# Editing a minibinder against SycN

The target is the type III secretion chaperone SycN from Oceanospirillales.

Target sequence: MRDIVASAVADFARTMDVDNLELPENGDAICFAFDTAGQFFIEYDDLGLYLCLAREVPEYDAAEKAATAFQLCHYKNSRKYDTQMAIKDGNQMILLAYLAQDQVTGPEVEAVLQHLVQLHDRVQG

Starting binder: RYKRNGLQGIAELVTIPPGASFEEYKAKLTKYLSKNFTDEEIDSIARKIYDPDEPLLFLYFEN

In silico complex, binder last:
Amino acid sequence: MRDIVASAVADFARTMDVDNLELPENGDAICFAFDTAGQFFIEYDDLGLYLCLAREVPEYDAAEKAATAFQLCHYKNSRKYDTQMAIKDGNQMILLAYLAQDQVTGPEVEAVLQHLVQLHDRVQG
Amino acid sequence: RYKRNGLQGIAELVTIPPGASFEEYKAKLTKYLSKNFTDEEIDSIARKIYDPDEPLLFLYFEN
Repeated sequence: MRDIVASAVADFARTMDVDNLELPENGDAICFAFDTAGQFFIEYDDLGLYLCLAREVPEYDAAEKAATAFQLCHYKNSRKYDTQMAIKDGNQMILLAYLAQDQVTGPEVEAVLQHLVQLHDRVQG
Repeated sequence: RYKRNGLQGIAELVTIPPGASFEEYKAKLTKYLSKNFTDEEIDSIARKIYDPDEPLLFLYFEN
């Protein structure tokens, strides 16, 4: 699994003009901090790849945006990538998608990022 | 770095099955959201998203 992930992440990183990216030896998450999109985390297990986009949400607005995120990630809403939401540390909204081993490629990682960006943008209005 | 061993080892996938009453639905949301939101905010969220015919799925991070 590690070699498949390393290849996909290297391909993805190259589209961001990042060369010489190395996966952590212990399988810890890699973080790409984007100025606008948010913090993009990539982590894997034996079965696939977890792709997570985190953005801060102001506390005064967090309940409304959480309700919107719940609605957008609702089970009945067909999406190319099934997406789950979470709130962490009171003010971080997390949207997460998963890629099974046979889907783990650089282009698919980029497609998931764009999907998560679009969902976050819709949450924020 | 919200997890170390994947979602299975750190995050809990929370499910509210279909058929729950509004009060049951809100109680489950309160269990997992009270760390982040007031009871009034959770009531507002529940009223906006309640659907007795569909499951609700979301992630919870214990830490």

All structures and binding outcomes here are computed, not measured.

## Candidate 1: Leu7 to Pro, Leu33 to Tyr, Glu41 to Gln, Ile45 to Arg

What happens when a binder loop and both helices change?

Result: The candidate ranks far worse than the starting design, which remains the reference. Binder Leu33 and Ile45 originally rest against target Phe70, and Ile45 also meets target Ala63 and Ala67. Charged arginine probably suits that nonpolar patch poorly, but the new complex is too uncertain to assign blame.

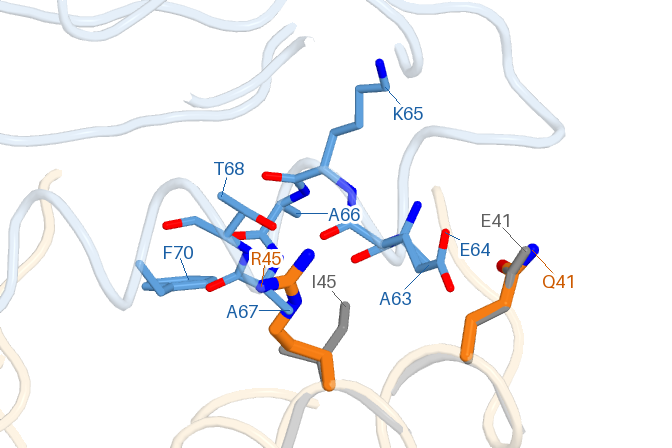
Ile45 to Arg and Glu41 to Gln, overlaid on the reference pose, with old side chains gray, new ones orange and target residues, including Ala63, Ala67 and Phe70, blue. The close-ups each come from a single predicted structure, whose polar contacts are dashed; a bond that most other predictions lack is treated as absent in the text.

## Candidate 2: Gly6 to Leu, Asn36 to Gln, Leu57 to Lys, Leu59 to Ile

How do edits to two strands and the first helix fare?

Result: This design ranks better and becomes the reference, carrying all four edits forward. Binder Ile59 keeps leucine's backbone hydrogen bond to target Met85 and adds one to Ile87, while binder Gln36 preserves the bond to target Gly90. Longer strand pairing may explain the gain, though no edit is isolated.

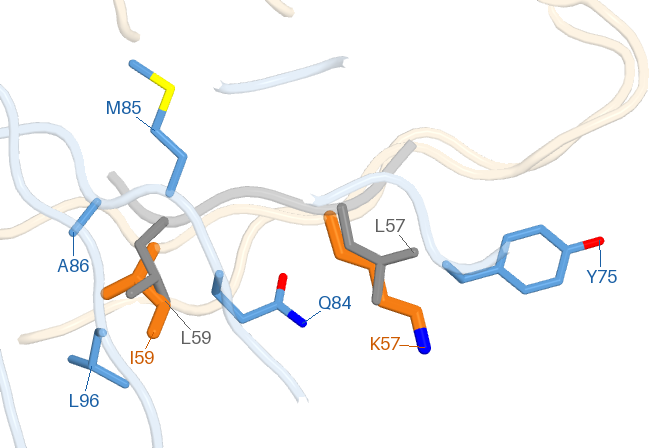
Leu59 to Ile and Leu57 to Lys, with target Gln84, Met85, Ala86 and Leu96.

## Candidate 3: Leu33 to Pro, Glu41 to Ala, Tyr60 to Phe

What follows from editing both helices and the third strand?

Result: The set is expected to hurt greatly. In the reference, binder Leu33 and Tyr60 lean on target Ile87, and binder Glu41 on target Ala63. No reliable pose emerges for the candidate, possibly because proline disrupts the first helix's backbone hydrogen bonding.

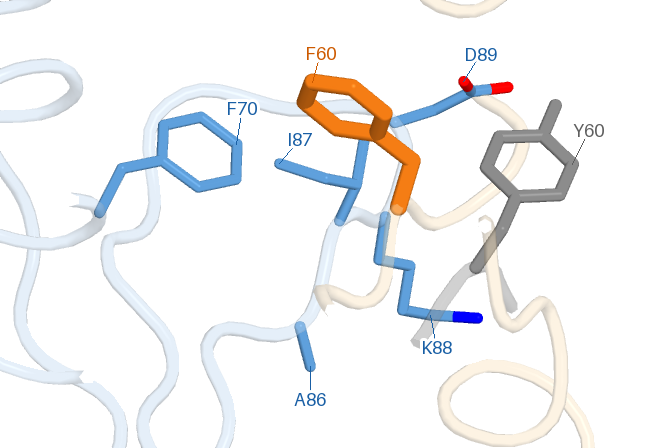
Tyr60 to Phe, overlaid on the reference pose, with target Ile87 and Lys88.

## Candidate 4: Leu6 to Val, Pro55 to Asn, Leu56 to Tyr, Tyr60 to Asn

How does a smaller residue 6 combine with more polarity around the third strand?

Result: The design ranks far worse, and its placement is unresolved. Binder Leu56 normally covers target Phe70, and binder Tyr60 covers target Ile87. More polar replacements may shield these hydrophobic side chains less well.

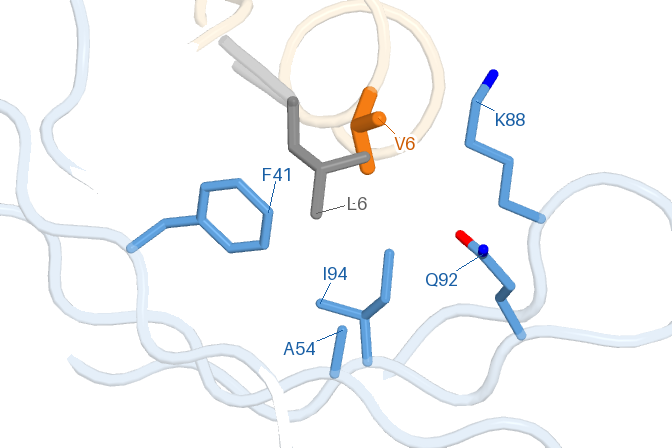
Leu6 to Val, with target Phe41, Lys88 and Ile94.

## Candidate 5: Tyr2 to Asp, Phe37 to Val, Asp51 to Glu, Phe58 to Met

What if three aromatic rings go and an acidic loop residue lengthens?

Result: A much worse ranking follows, without a dependable complex. The reference sets binder Phe37 against target Ala62, Ala63 and Ala66, and binder Phe58 against target Phe70 and Ile87. Losing those broad rings plausibly loosens the fit.

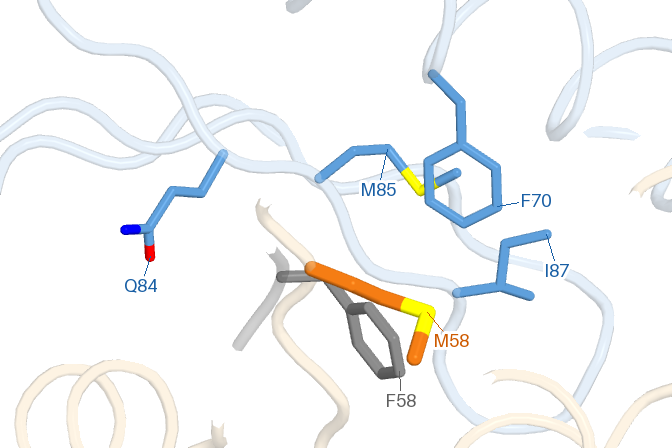
Phe58 to Met, with target Phe70 and Ile87.

## Candidate 6: Gln8 to Gly, Ala20 to Ser, Lys31 to Glu

Do two loop edits and a charge reversal in the first helix matter?

Result: They are expected to help, and all three enter the reference. Binder Gln8 only grazed target Lys88, and none of the new residues makes steady contact. Elsewhere, binder Arg4 gains a salt bridge to target Asp45 and a hydrogen bond to Tyr50, while some packing on target Gln71 and Gln84 disappears. Flexible glycine might let the first strand settle differently.

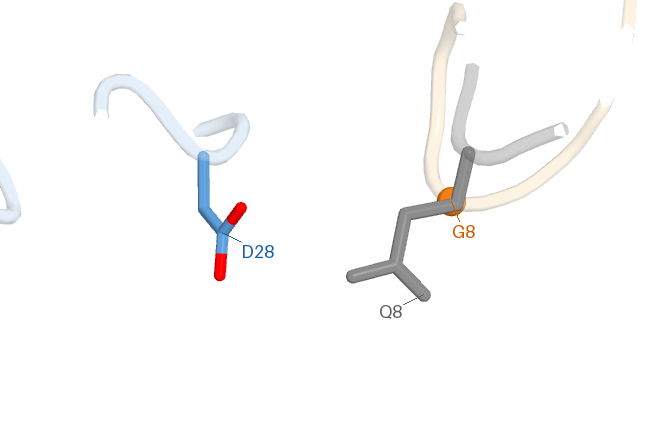
Gln8 to Gly, with target Asp28.

## Candidate 7: Asn5 to Asp, Lys48 to His, Leu56 to His, Tyr60 to Asn

What do polar replacements in the strands and second helix do?

Result: Together they rank far worse, leaving no trustworthy pose. The edits replace binder Lys48, which meets target Ala67 and Gln71, and alter the cover over target Phe70 and Ile87. As in candidate 4, polarity at binder positions 56 and 60 is a suspect.

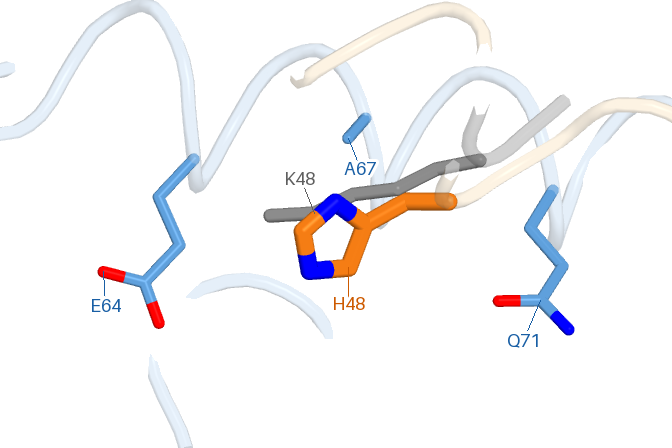
Lys48 to His, with target Glu64, Ala67 and Gln71.

## Candidate 8: Ile49 to Val, Glu54 to Lys, Ile59 to Ser

What comes of shrinking two isoleucines and reversing a loop charge?

Result: The combination is expected to hurt substantially. Binder Val49 keeps its predecessor's partners, while residue 54 shifts from target His74 to Tyr75. Binder Ser59 retains strand pairing and hydrogen-bonds to target Gln84, but no longer reaches Leu96. Polar bonds may be a poor substitute for that packing.

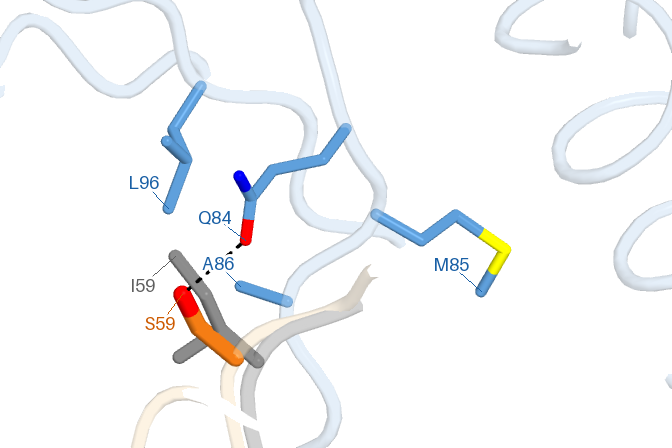
Ile59 to Ser, with target Gln84, Ala86 and Leu96.

## Candidate 9: Arg4 to Met, Asn5 to His, Leu6 to His, Lys48 to Ser

How does a rewritten first strand fare alongside a helix edit?

Result: It ranks much worse and cannot be placed reliably. In the reference, binder Arg4 and Leu6 both lie against target Tyr50. Methionine cannot reproduce arginine's salt bridge to target Asp45, which may contribute.

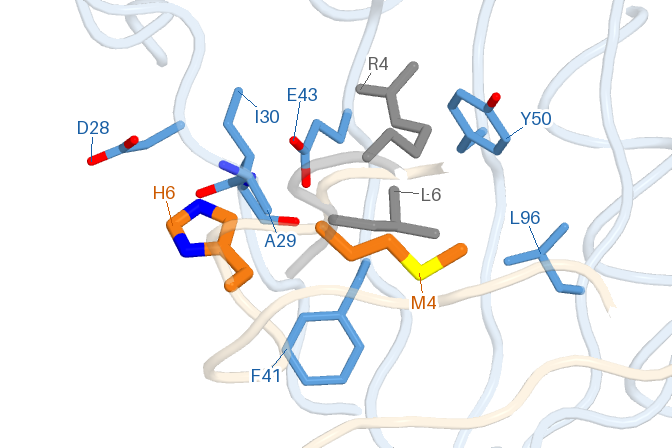
Leu6 to His and Arg4 to Met, overlaid on the reference pose, with target Glu43 and Tyr50.

## Candidate 10: Ser20 to Met, Lys57 to Asn, Ile59 to Tyr

What does another ring in the third strand do in this combination?

Result: The ranking is essentially unchanged, so the reference stays. Binder Tyr59 preserves isoleucine's strand pairing and its contacts with target Ala86 and Leu96, adding Gln84. The site appears to have room for a ring. Binder positions 20 and 57 still make little or no contact.

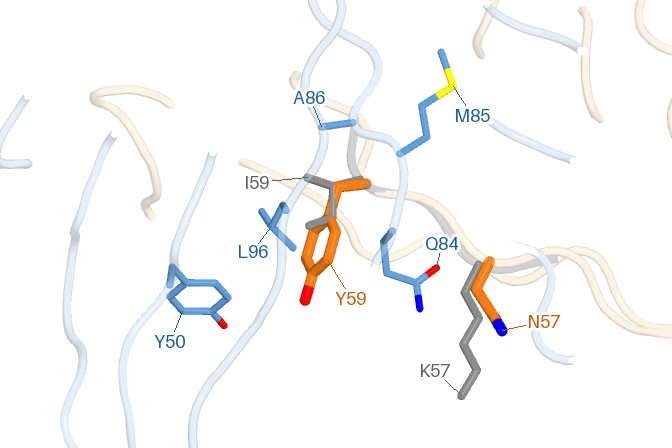
Ile59 to Tyr and Lys57 to Asn, with target Gln84, Ala86 and Leu96.

## Candidate 11: Phe37 to Ile, Glu54 to Val, Lys57 to Arg

How do branched loop residues and a strand arginine compare?

Result: They rank far worse. Binder Ile37 loses phenylalanine's hold on target Ala62 and Ala63, and binder Leu33 and Phe58 leave target Ile87. Binder Val54 extends its reach from target His74 to Tyr75 and Lys76, apparently without compensating.

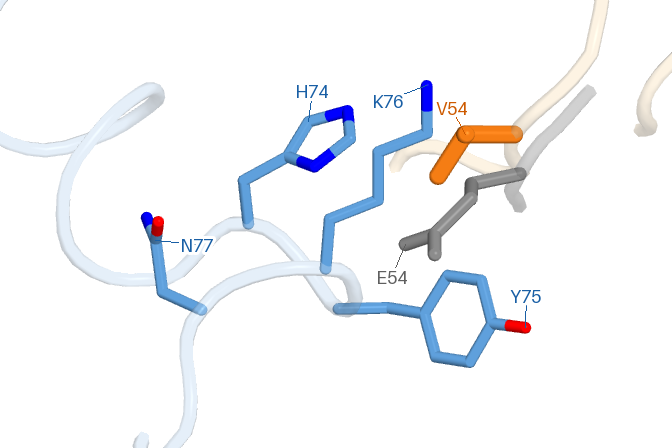
Glu54 to Val, with target His74, Tyr75 and Lys76.

## Candidate 12: Asn5 to Lys, Phe58 to Ile, Phe61 to Trp

What if the first strand gains a charge and two third-strand phenylalanines change shape?

Result: This is expected to hurt considerably, and the pose becomes uncertain. Isoleucine may not span target Phe70 and Ile87 as binder Phe58 does. Tryptophan could also crowd the spot where binder Phe61 meets target Ala86 and Lys88.

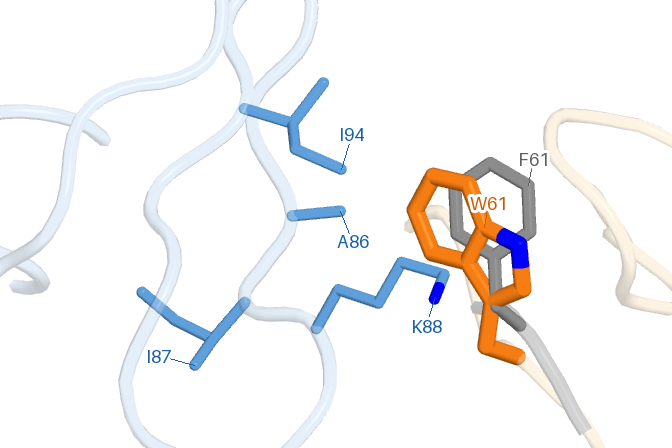
Phe61 to Trp, with target Ala86, Ile87 and Lys88.

## Candidate 13: Arg4 to Lys, Ile49 to Leu, Phe61 to Gly

What do two conservative swaps and a strand glycine bring?

Result: The candidate ranks far worse. Binder Gly61 keeps the backbone bond to target Ile87 but has no side chain for Ala86 and Lys88. Binder Lys4 bonds to the backbone of target Tyr44, losing arginine's polar links to Asp45 and Tyr50. Binder Leu49 trades target Ala67 for Gln71. Any of these could contribute.

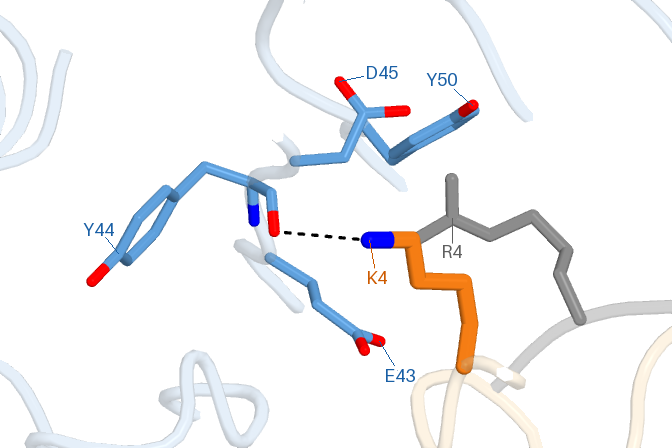
Arg4 to Lys, with the old binder overlaid on the new pose beside target Tyr44, Asp45 and Tyr50.

## Candidate 14: Gln36 to Arg, Pro55 to Glu, Tyr60 to Met, Asn63 to Val

How does a helix arginine combine with edits near the binder's C-terminus?

Result: The design ranks worse. Binder Gln36 bonds to the backbone of target Lys88 and rests on Asp89, whereas arginine engages target Gly90. Binder Met60 still touches target Ile87, but binder Leu33 no longer does, a possible cost.

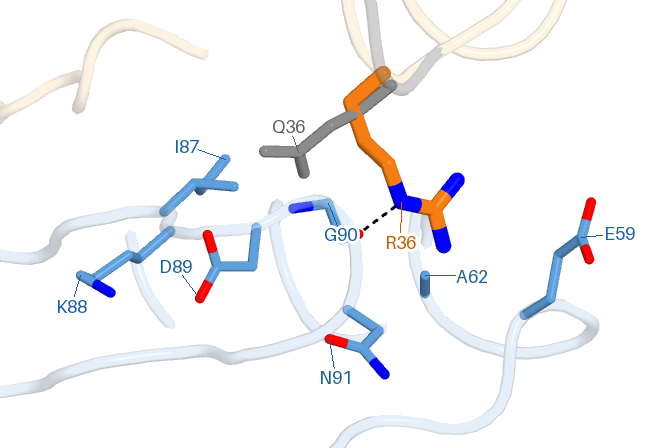
Gln36 to Arg, with target Lys88, Asp89 and Gly90.

## Candidate 15: Glu31 to Lys, Gln36 to Ser, Ile59 to Leu

What if two starting residues return and a helix side chain shortens?

Result: These edits are expected to hurt. Binder Ser36 lacks glutamine's bond to target Lys88, and binder Leu59 loses the backbone bond to target Ile87. Binder Arg4 also gives up its salt bridge, so several lost polar links may share responsibility.

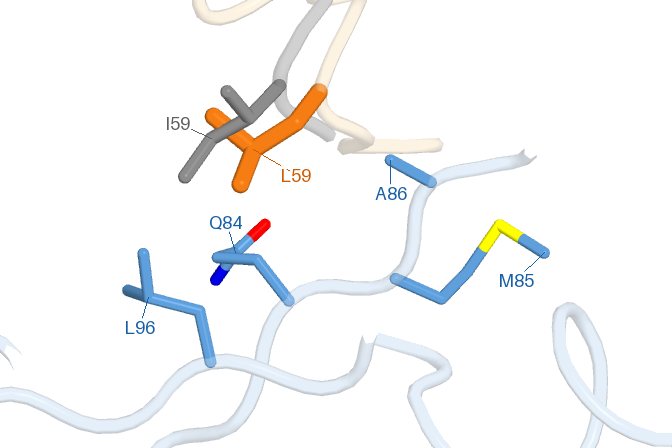
Ile59 to Leu, with target Met85, Ala86 and Leu96.

## Candidate 16: Gln36 to Ser, Lys57 to Glu, Ile59 to Leu

How do the same serine and leucine fare with a strand charge reversal?

Result: This version also ranks worse. Binder residue 57 only brushes target Gln84 with either charge. The bonds from binder positions 36 and 59 to target Lys88 and Ile87 vanish again while the salt bridge survives, suggesting that one or both matter.

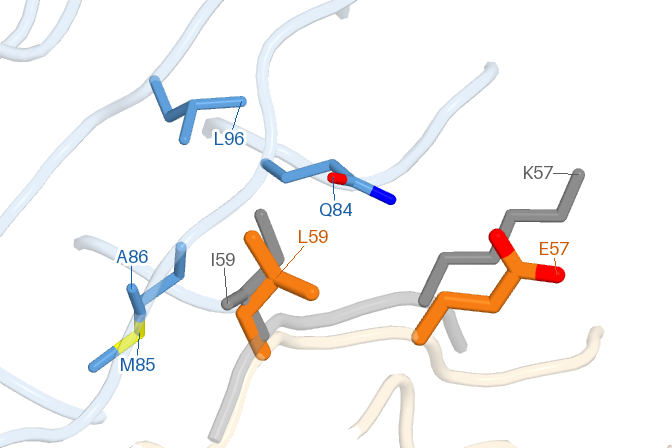
Ile59 to Leu and Lys57 to Glu, with target Gln84, Met85 and Leu96.

## Candidate 17: Leu7 to Ala, Ser34 to Gly, Lys57 to Asn

What do smaller residues in a loop, helix and strand do?

Result: They rank far worse. Binder Ala7 retains leucine's contacts with target Phe41 and Glu43 but misses Cys52, and binder Leu33 and Phe58 slip off target Ile87. Binder position 34 has no steady contact, though glycine might destabilize its helix. Lys57 to Asn also appears in the neutral candidate 10, making it a weaker suspect.

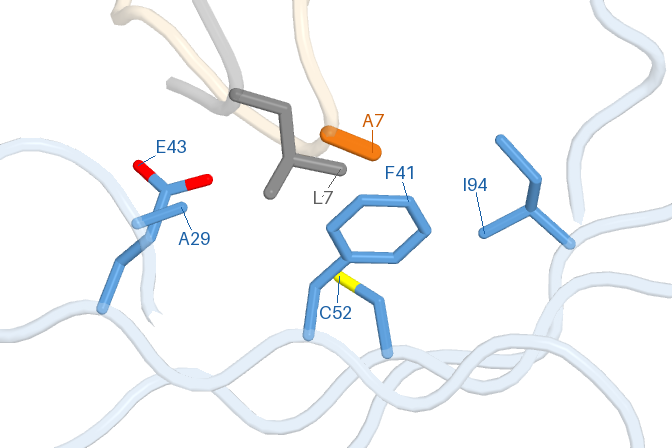
Leu7 to Ala, with target Phe41, Glu43 and Cys52.

## The final design

Candidate 6 is the overall best, ranking far better than the start with a confidently predicted interface. It carries Gly6 to Leu, Gln8 to Gly, Ala20 to Ser, Lys31 to Glu, Asn36 to Gln, Leu57 to Lys and Leu59 to Ile.

Final binder: RYKRNLLGGIAELVTIPPGSSFEEYKAKLTEYLSKQFTDEEIDSIARKIYDPDEPLKFIYFEN

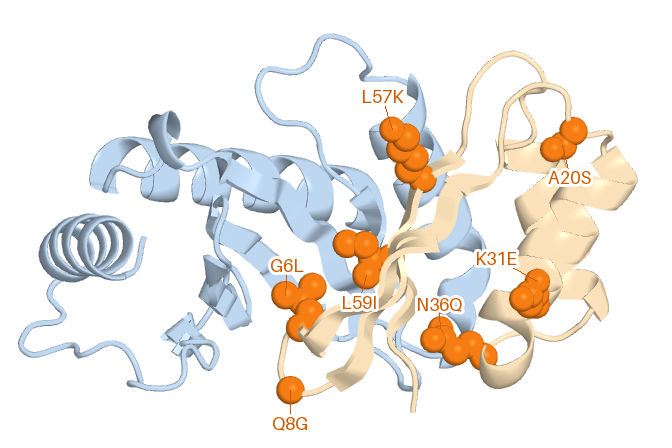
The final complex, with the target pale blue, the binder pale orange and side chains that differ from the start as orange spheres.

## What SycN wants from a binder

Because every candidate combines edits, individual preferences are inferences. The predictions favor hydrophobic cover over target Phe70 and Ile87, shared among binder Leu33, Ile45, Ile49, Leu56, Phe58 and Tyr60, plus the ring of binder Phe37 against target Ala62 and Ala63.

They also favor backbone pairing with target Met85 and Ile87, supported by isoleucine or tyrosine at binder position 59 and phenylalanine at 61. Binder Arg4 supplies polar links to target Asp45 and Tyr50, with binder Leu6 and Leu7 packing nearby, and binder Gln36 reaches the backbone of target Lys88.

The predictions argue against proline or glycine within the first helix, charged or polar replacements over the hydrophobic patch, and smaller side chains at binder positions 7, 37, 59 and 61.